# Minibinder edits against a PadR family regulator

The target was a PadR family transcriptional regulator from Erysipelothrix.

Target sequence: MTETMIYVLMALQHRDMFGKEIVDWVAEKTNRRVVLGPGTLYTILAKFESDGYIYETNREGRARTYTMTTRGTSALHNAIDNYKQIILDAQEVLKEN

Starting binder: MTKEEAEDLFFDAEDVFMDYFAKNPGPESAEADPQALELFVEFMKENKGIDAEEAKKIFKMAF

A model of the two together, with the target as the first chain:
Amino acid sequence: MTETMIYVLMALQHRDMFGKEIVDWVAEKTNRRVVLGPGTLYTILAKFESDGYIYETNREGRARTYTMTTRGTSALHNAIDNYKQIILDAQEVLKEN
Amino acid sequence: MTKEEAEDLFFDAEDVFMDYFAKNPGPESAEADPQALELFVEFMKENKGIDAEEAKKIFKMAF
Repeated sequence: MTETMIYVLMALQHRDMFGKEIVDWVAEKTNRRVVLGPGTLYTILAKFESDGYIYETNREGRARTYTMTTRGTSALHNAIDNYKQIILDAQEVLKEN
Repeated sequence: MTKEEAEDLFFDAEDVFMDYFAKNPGPESAEADPQALELFVEFMKENKGIDAEEAKKIFKMAF
């Protein structure tokens, strides 16, 4: 799972959002370090929907609102745990000398 | 056309993109996928009456 994909899941962990809200939230959260184009966003959202991490609801008119599933929350935790392990391993290597 | 108007039009094609990427899941960017551009151009022509050149400009503004 890429850094960008993790921030999309973080946005949906925070609250249900439609696509433009996710883009705005991620940009604000990262102080514009991560900026999503809508095309990139839809590639990520389609993958997450296919994997069962999110589903769409028809909330607030025509925009698709996305909602995180229990599988999605677990995937976010697992991704964070993987990055924690990478950091621990890297710290071990960097101090071996 | 403003960037905001272009983004609104791009979001109108959400169903087309979600359906396409569900069948073509991959790590590559939508910008690098010429089929995604063609689907957007067809959607804009058929649903908004926007020609291919303008639709390509709108697509690029989304990236």

All structures and binding effects described here were predicted by computation, not measured.

Round 1. Phe10Met+Met18Leu left predicted binding about the same, so the starting design remained the baseline. In binder helix 1, Phe10 had packed against target Pro38, Gly39 and Tyr42, and Met18 against target Tyr42, Leu45, Ala46, Arg64 and Tyr66. Met10 kept only Pro38, and Leu18 only Tyr42 and Arg64. New backbone hydrogen bonds from binder Phe63 to target Gly39 and Thr40 may have compensated.

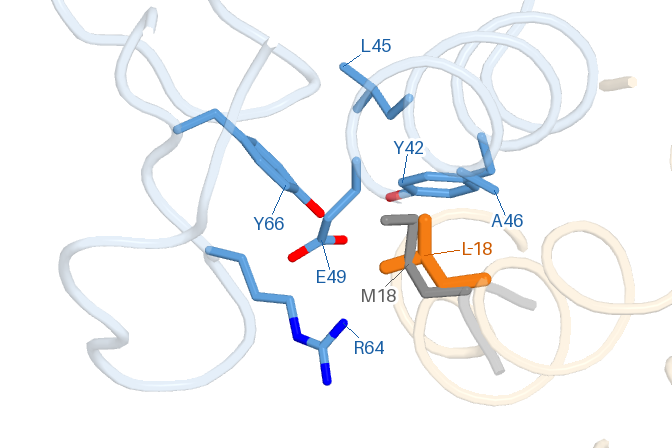
Met18Leu near target Tyr42 and Arg64, with the old side chain gray, the new one orange and target residues blue. Each close-up shows one of several predicted models, with close polar atoms joined by dashes; the discussion ignores those that don't recur across predictions.

Round 2. Phe21Val+Ala22Met was predicted to bind more weakly and was dropped. In helix 1, Phe21 had rested against target Tyr42 and Thr43, while Ala22 grazed target Ala46. The variant could not be placed reliably; either the lost ring or the added bulk could have been responsible.

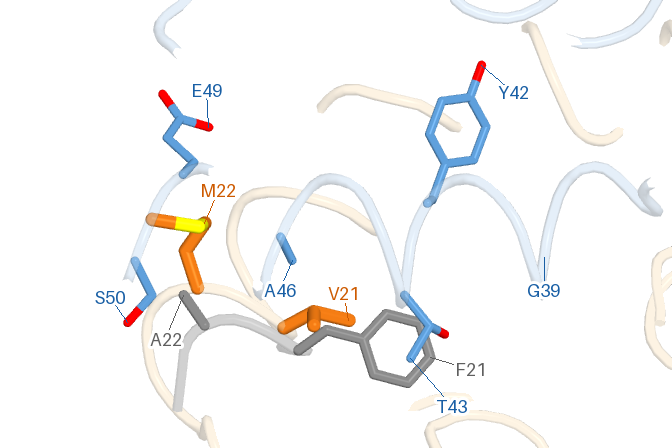
Phe21Val+Ala22Met near target Tyr42, Thr43 and Ala46.

Round 3. Phe63Trp had a positive predicted effect and entered the baseline. At the binder's C terminus, both rings lay against target Gly39, and binder Glu28 gained a hydrogen bond to target Thr2. Glycine leaves the backbone exposed, which the broader indole may have covered better.

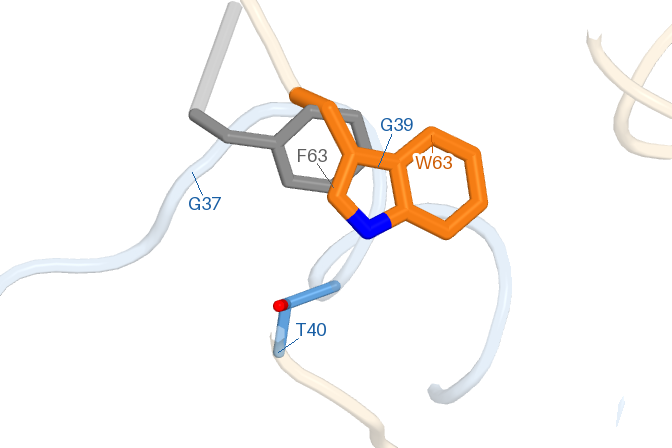
Phe63Trp beside target Gly37, Gly39 and Thr40.

Round 4. Asp8Glu made no clear difference to predicted binding and was not kept. Asp8, in helix 1, had only brushed target Lys20, and the longer acid found no stable partner.

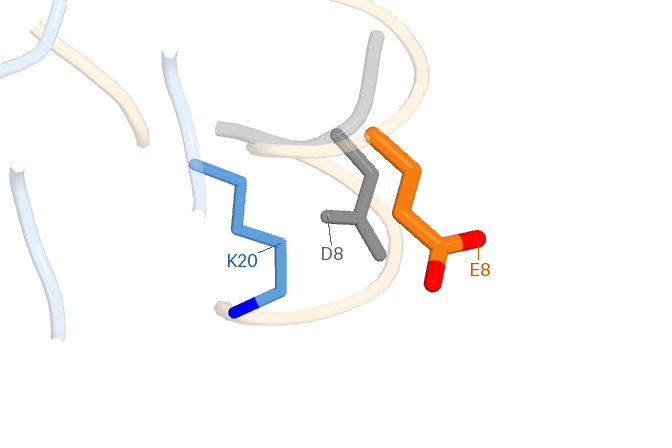
Asp8Glu near target Lys20.

Round 5. For Met18Ile+Trp63Glu, the predicted effect was negative, and the baseline stood. The edits put a beta-branched residue at the position facing target Tyr42 and replaced the ring over target Gly39 with an acid. No dependable complex emerged, and their effects could not be separated.

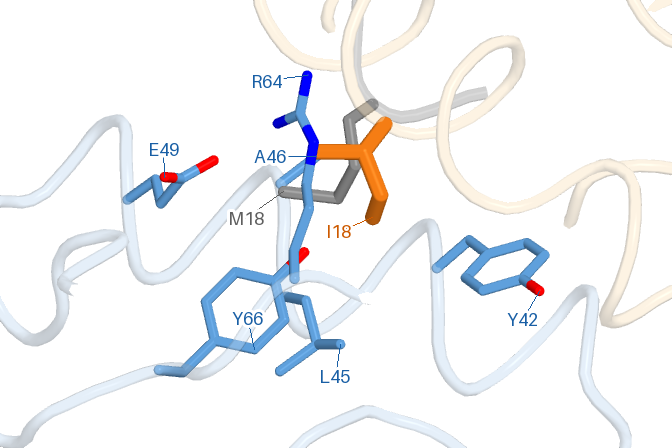
Met18Ile among target Tyr42, Leu45 and Tyr66.

Round 6. Phe21Ile was predicted to bind more weakly and was discarded. Its placement was uncertain, but together with round 2 it suggested that target Tyr42 and Thr43 suited a flat ring better than a branched aliphatic side chain.

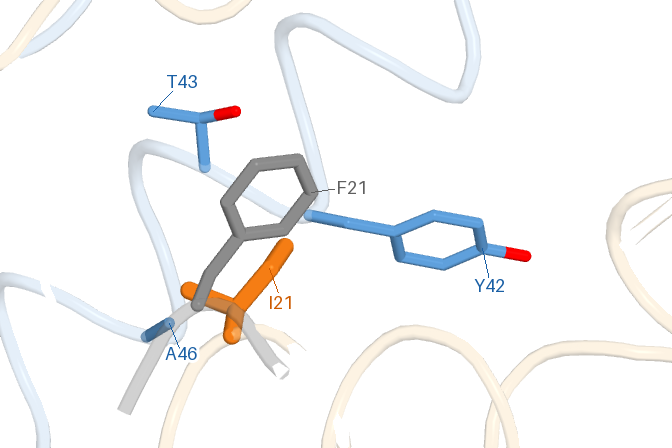
Phe21Ile near target Tyr42, Thr43 and Ala46.

Round 7. Trp63Tyr was predicted to bind about as tightly as the baseline, so tryptophan stayed. Tyrosine still covered target Gly39 and added hydrogen bonds to target Thr40 and Thr43, while binder Glu28 lost its bond to target Thr2. New hydrogen bonds often just replace bonds to water, which may have limited their value.

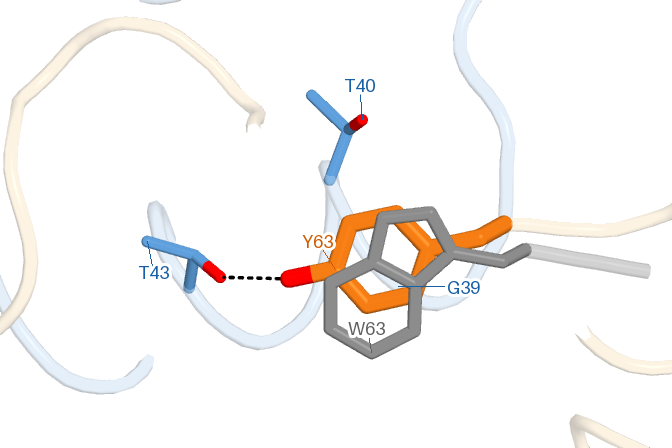
Trp63Tyr beside target Gly39, Thr40 and Thr43.

Round 8. Met18Val had a strongly negative predicted effect and was rejected. No reliable binding position was found. Short, beta-branched valine probably could not fill the space that flexible methionine had occupied among target Tyr42, Leu45, Ala46, Arg64 and Tyr66.

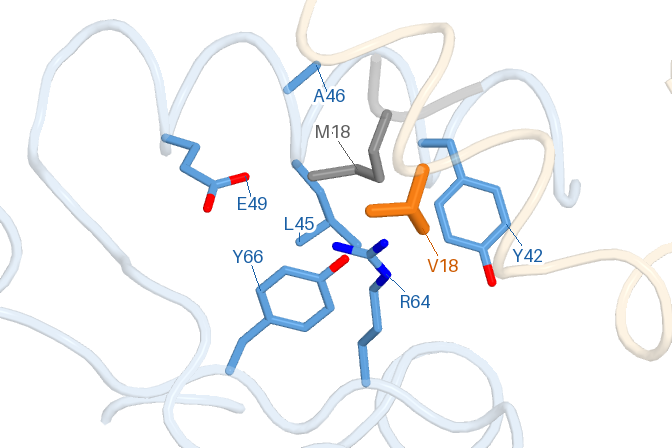
Met18Val among target Tyr42, Leu45 and Ala46.

Round 9. With Phe11Ile+Asp15Asn, predicted binding held level, and neither helix 1 edit was retained. The binder shifted, and position 11 exchanged target Lys20, Pro38 and Tyr42 for Arg62 and Ala63. Neutral Asn15 made a hydrogen bond to target Arg64 in place of a salt bridge. New contacts, including a hydrogen bond from binder Glu14 to target Tyr42, may have offset the losses.

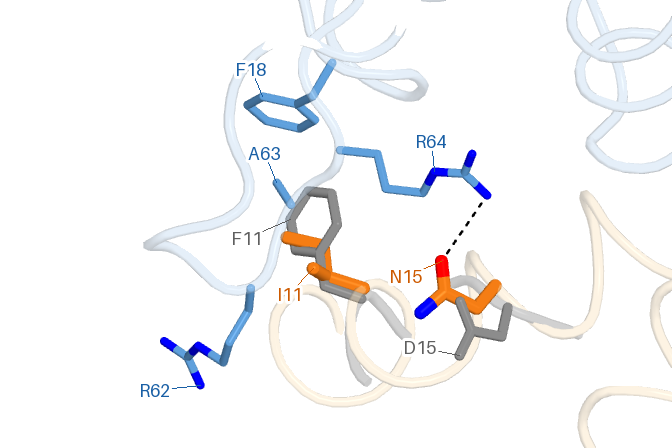
Phe11Ile+Asp15Asn near target Arg62, Ala63 and Arg64, with the old binder overlaid on the new pose.

Round 10. Asp15Asn+Met18Ala was predicted to bind far more weakly and was dropped. The complex was too uncertain to interpret. Asp15Asn had been tolerated in round 9, albeit with a different partner edit, so losing methionine's packing around target Tyr42 seemed the likelier cause.

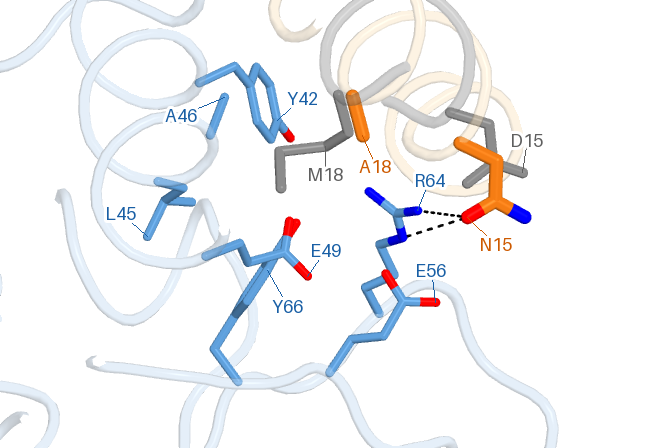
Asp15Asn+Met18Ala near target Tyr42, Arg64 and Tyr66.

Round 11. The predicted effect of Met18Gly+Glu28Thr was negative, leaving the baseline unchanged. Glu28, in a binder loop, had hydrogen-bonded to target Thr2 and packed against target Thr40 and Ile44. Glycine removed Met18's side chain and may have loosened helix 1, but the variant had no trustworthy pose and either edit could have contributed.

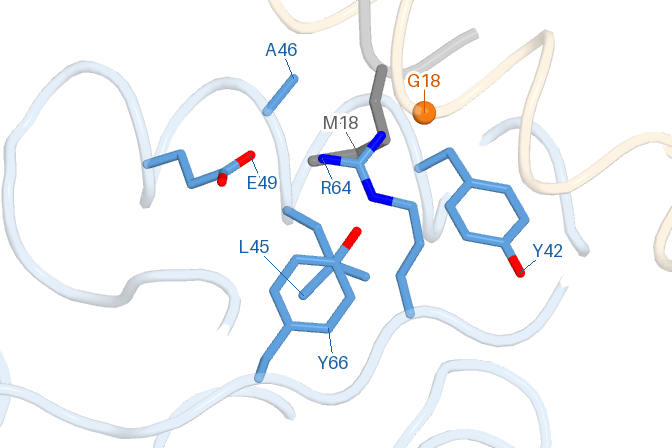
Met18Gly near target Tyr42, Leu45 and Arg64.

Round 12. Pro34Gln+Phe59Leu was predicted to bind far more tightly and became the baseline. Position 34, in helix 2, made no lasting target contact before or after, and Leu59, in helix 3, gained only a glancing one with target Pro38. Binder Phe11 moved from target Lys20 to Phe18 and Arg62. These contacts did not explain so large a gain; either edit may have changed how the binder's helices settled together.

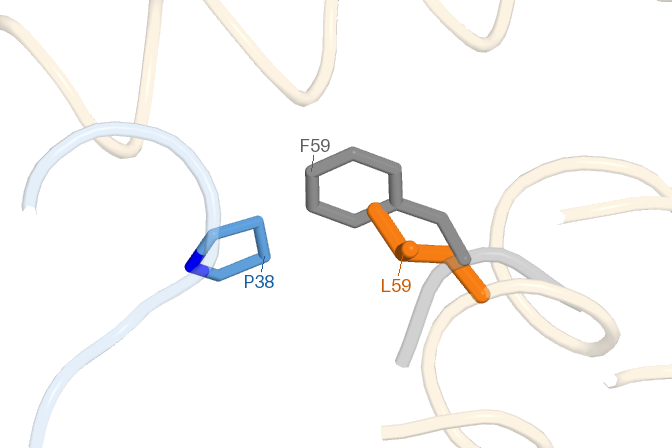
Phe59Leu near target Pro38, with the old binder overlaid on the new pose.

Round 13. Asp8Glu+Glu28Ser had a neutral predicted effect and was set aside. Glu8 turned a faint contact with target Arg62 into packing and a salt bridge. The shorter Ser28 lost target Thr2 but stayed against Thr40 and Ile44, hydrogen-bonding to the Thr40 backbone.

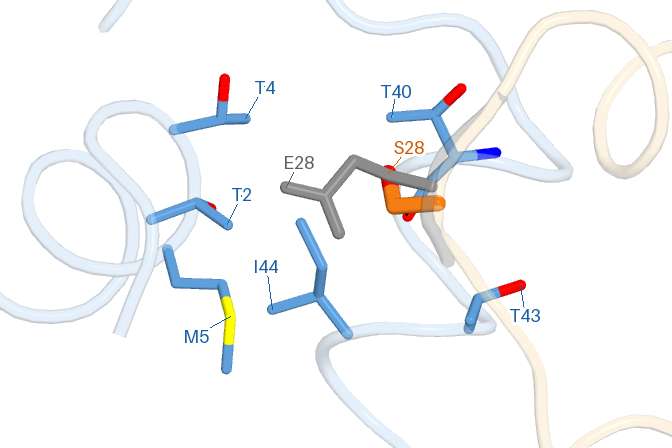
Glu28Ser near target Thr2, Thr40 and Ile44.

Round 14. Predicted binding hardly changed with Asp15Glu+Leu59Ile, which was not adopted. Asp15 had formed salt bridges with target Arg59 and Arg64; Glu15 kept only the latter, suggesting that the Arg59 bridge was dispensable. Ile59 skimmed target Pro38 much as leucine had.

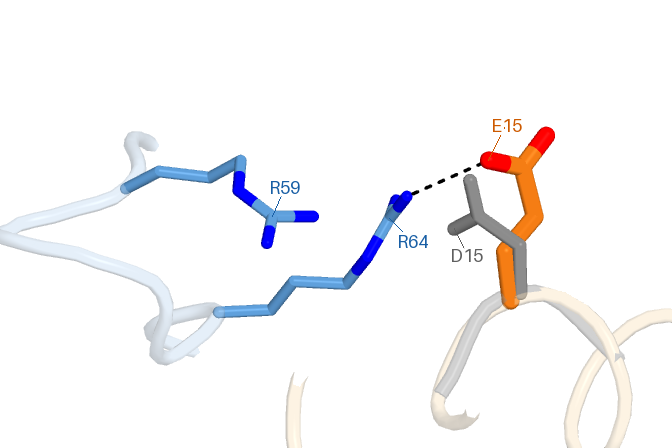
Asp15Glu beside target Arg59 and Arg64.

Round 15. Glu7Leu was predicted to bind about as well as the baseline and was not kept. Glu7, in helix 1, had lacked a steady partner, whereas leucine packed against target Lys20. Binder Trp63 meanwhile lost its backbone hydrogen bond to that lysine and its contact with target Tyr42, perhaps cancelling the gain.

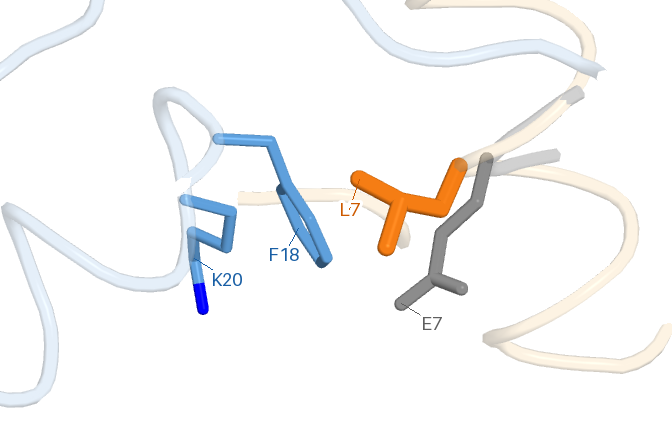
Glu7Leu near target Phe18 and Lys20.

Round 16. Glu28Ser alone left predicted binding essentially unchanged, and glutamate stayed. As in round 13, serine traded the hydrogen bond with target Thr2 for one with the target Thr40 backbone, so either polar side chain appeared to serve this loop.

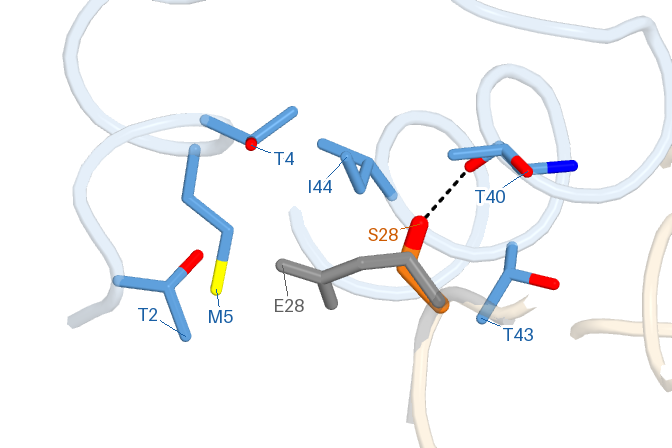
Glu28Ser beside target Thr2, Thr40 and Ile44.

Round 17. With Ser29Asp, the binder was predicted to bind more tightly, and the edit joined the baseline. This loop position made only slight contact with target Thr40 before and after, but binder Asp33 now packed against that threonine. The benefit may have been indirect, since aspartate can stabilize the start of a helix, here helix 2.

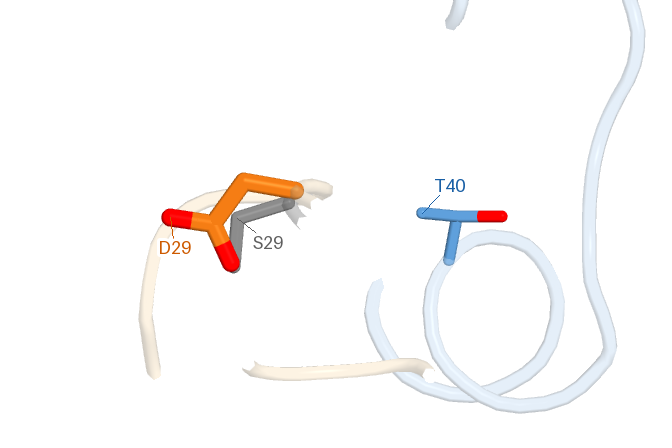
Ser29Asp near target Thr40.

Round 18. Glu7Leu+Ala22Gly had a negative predicted effect and was discarded. Leu7 again met target Lys20, and Gly22, like alanine, only grazed target Ala46, but binder Asp33 lost its packing against target Thr40. Glu7Leu had been neutral on the previous baseline, so glycine's tendency to destabilize helices was a plausible but unproven cause.

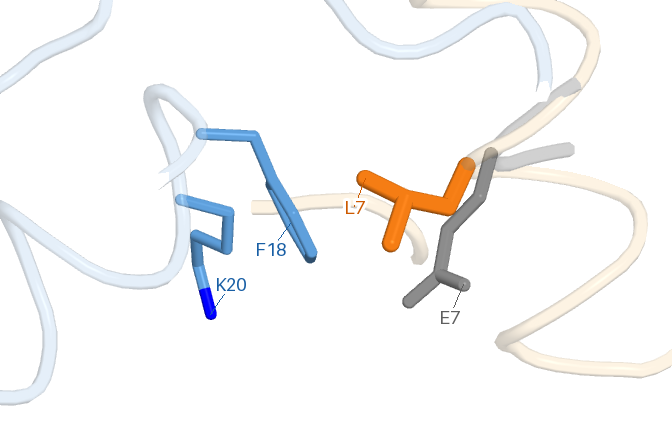
Glu7Leu beside target Phe18 and Lys20.

Round 19. Phe17Glu was predicted to bind far more weakly and was rejected. This helix 1 position still touched target Tyr42, but binder Phe10 lost that tyrosine and binder Glu14 lost its packing and hydrogen bond with target Arg64. Placing a charge within the aromatic cluster probably carried a desolvation cost and disturbed its neighbors.

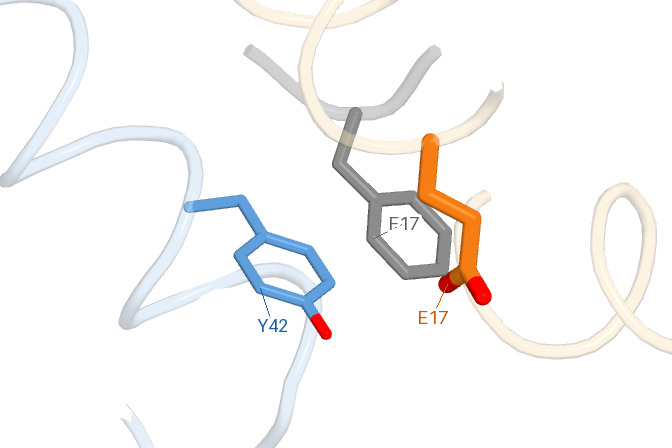
Phe17Glu against target Tyr42.

The best design came from round 17 and carried Ser29Asp+Pro34Gln+Phe59Leu+Phe63Trp. It was predicted to bind far more tightly than the start, with a confidently modelled interface.

Final binder: MTKEEAEDLFFDAEDVFMDYFAKNPGPEDAEADQQALELFVEFMKENKGIDAEEAKKILKMAW

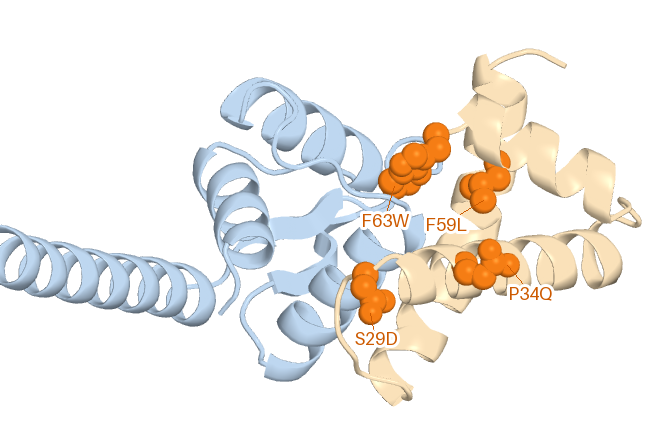
The final complex, with the target pale blue, the binder pale orange and side chains that differ from the start as orange spheres.

The predictions favored a binder that surrounded target Tyr42 with hydrophobic side chains from Phe10, Phe17, Met18 and Phe21. Rings were preferred at 17 and 21, and a long side chain without beta branching at 18, where leucine was tolerated in a paired edit. Alongside, binder Glu14, never varied, hydrogen-bonded to target Tyr42 and Tyr66, while the more tolerant Asp8 and Asp15 paired with target arginines.

A large aromatic residue was favored at binder position 63, where tryptophan finally lay against target Lys20, Val23, Pro38, Leu41 and Tyr42. Binder Glu28 and Asp33 supplied polar contacts around target Thr2 and Thr40. Asp29, and Gln34 together with Leu59, were favored despite little direct contact. The predictions argued against an acid at 17, small or beta-branched residues at 18, branched aliphatic residues at 21 and, less certainly, glycine at 22 or an acid at 63.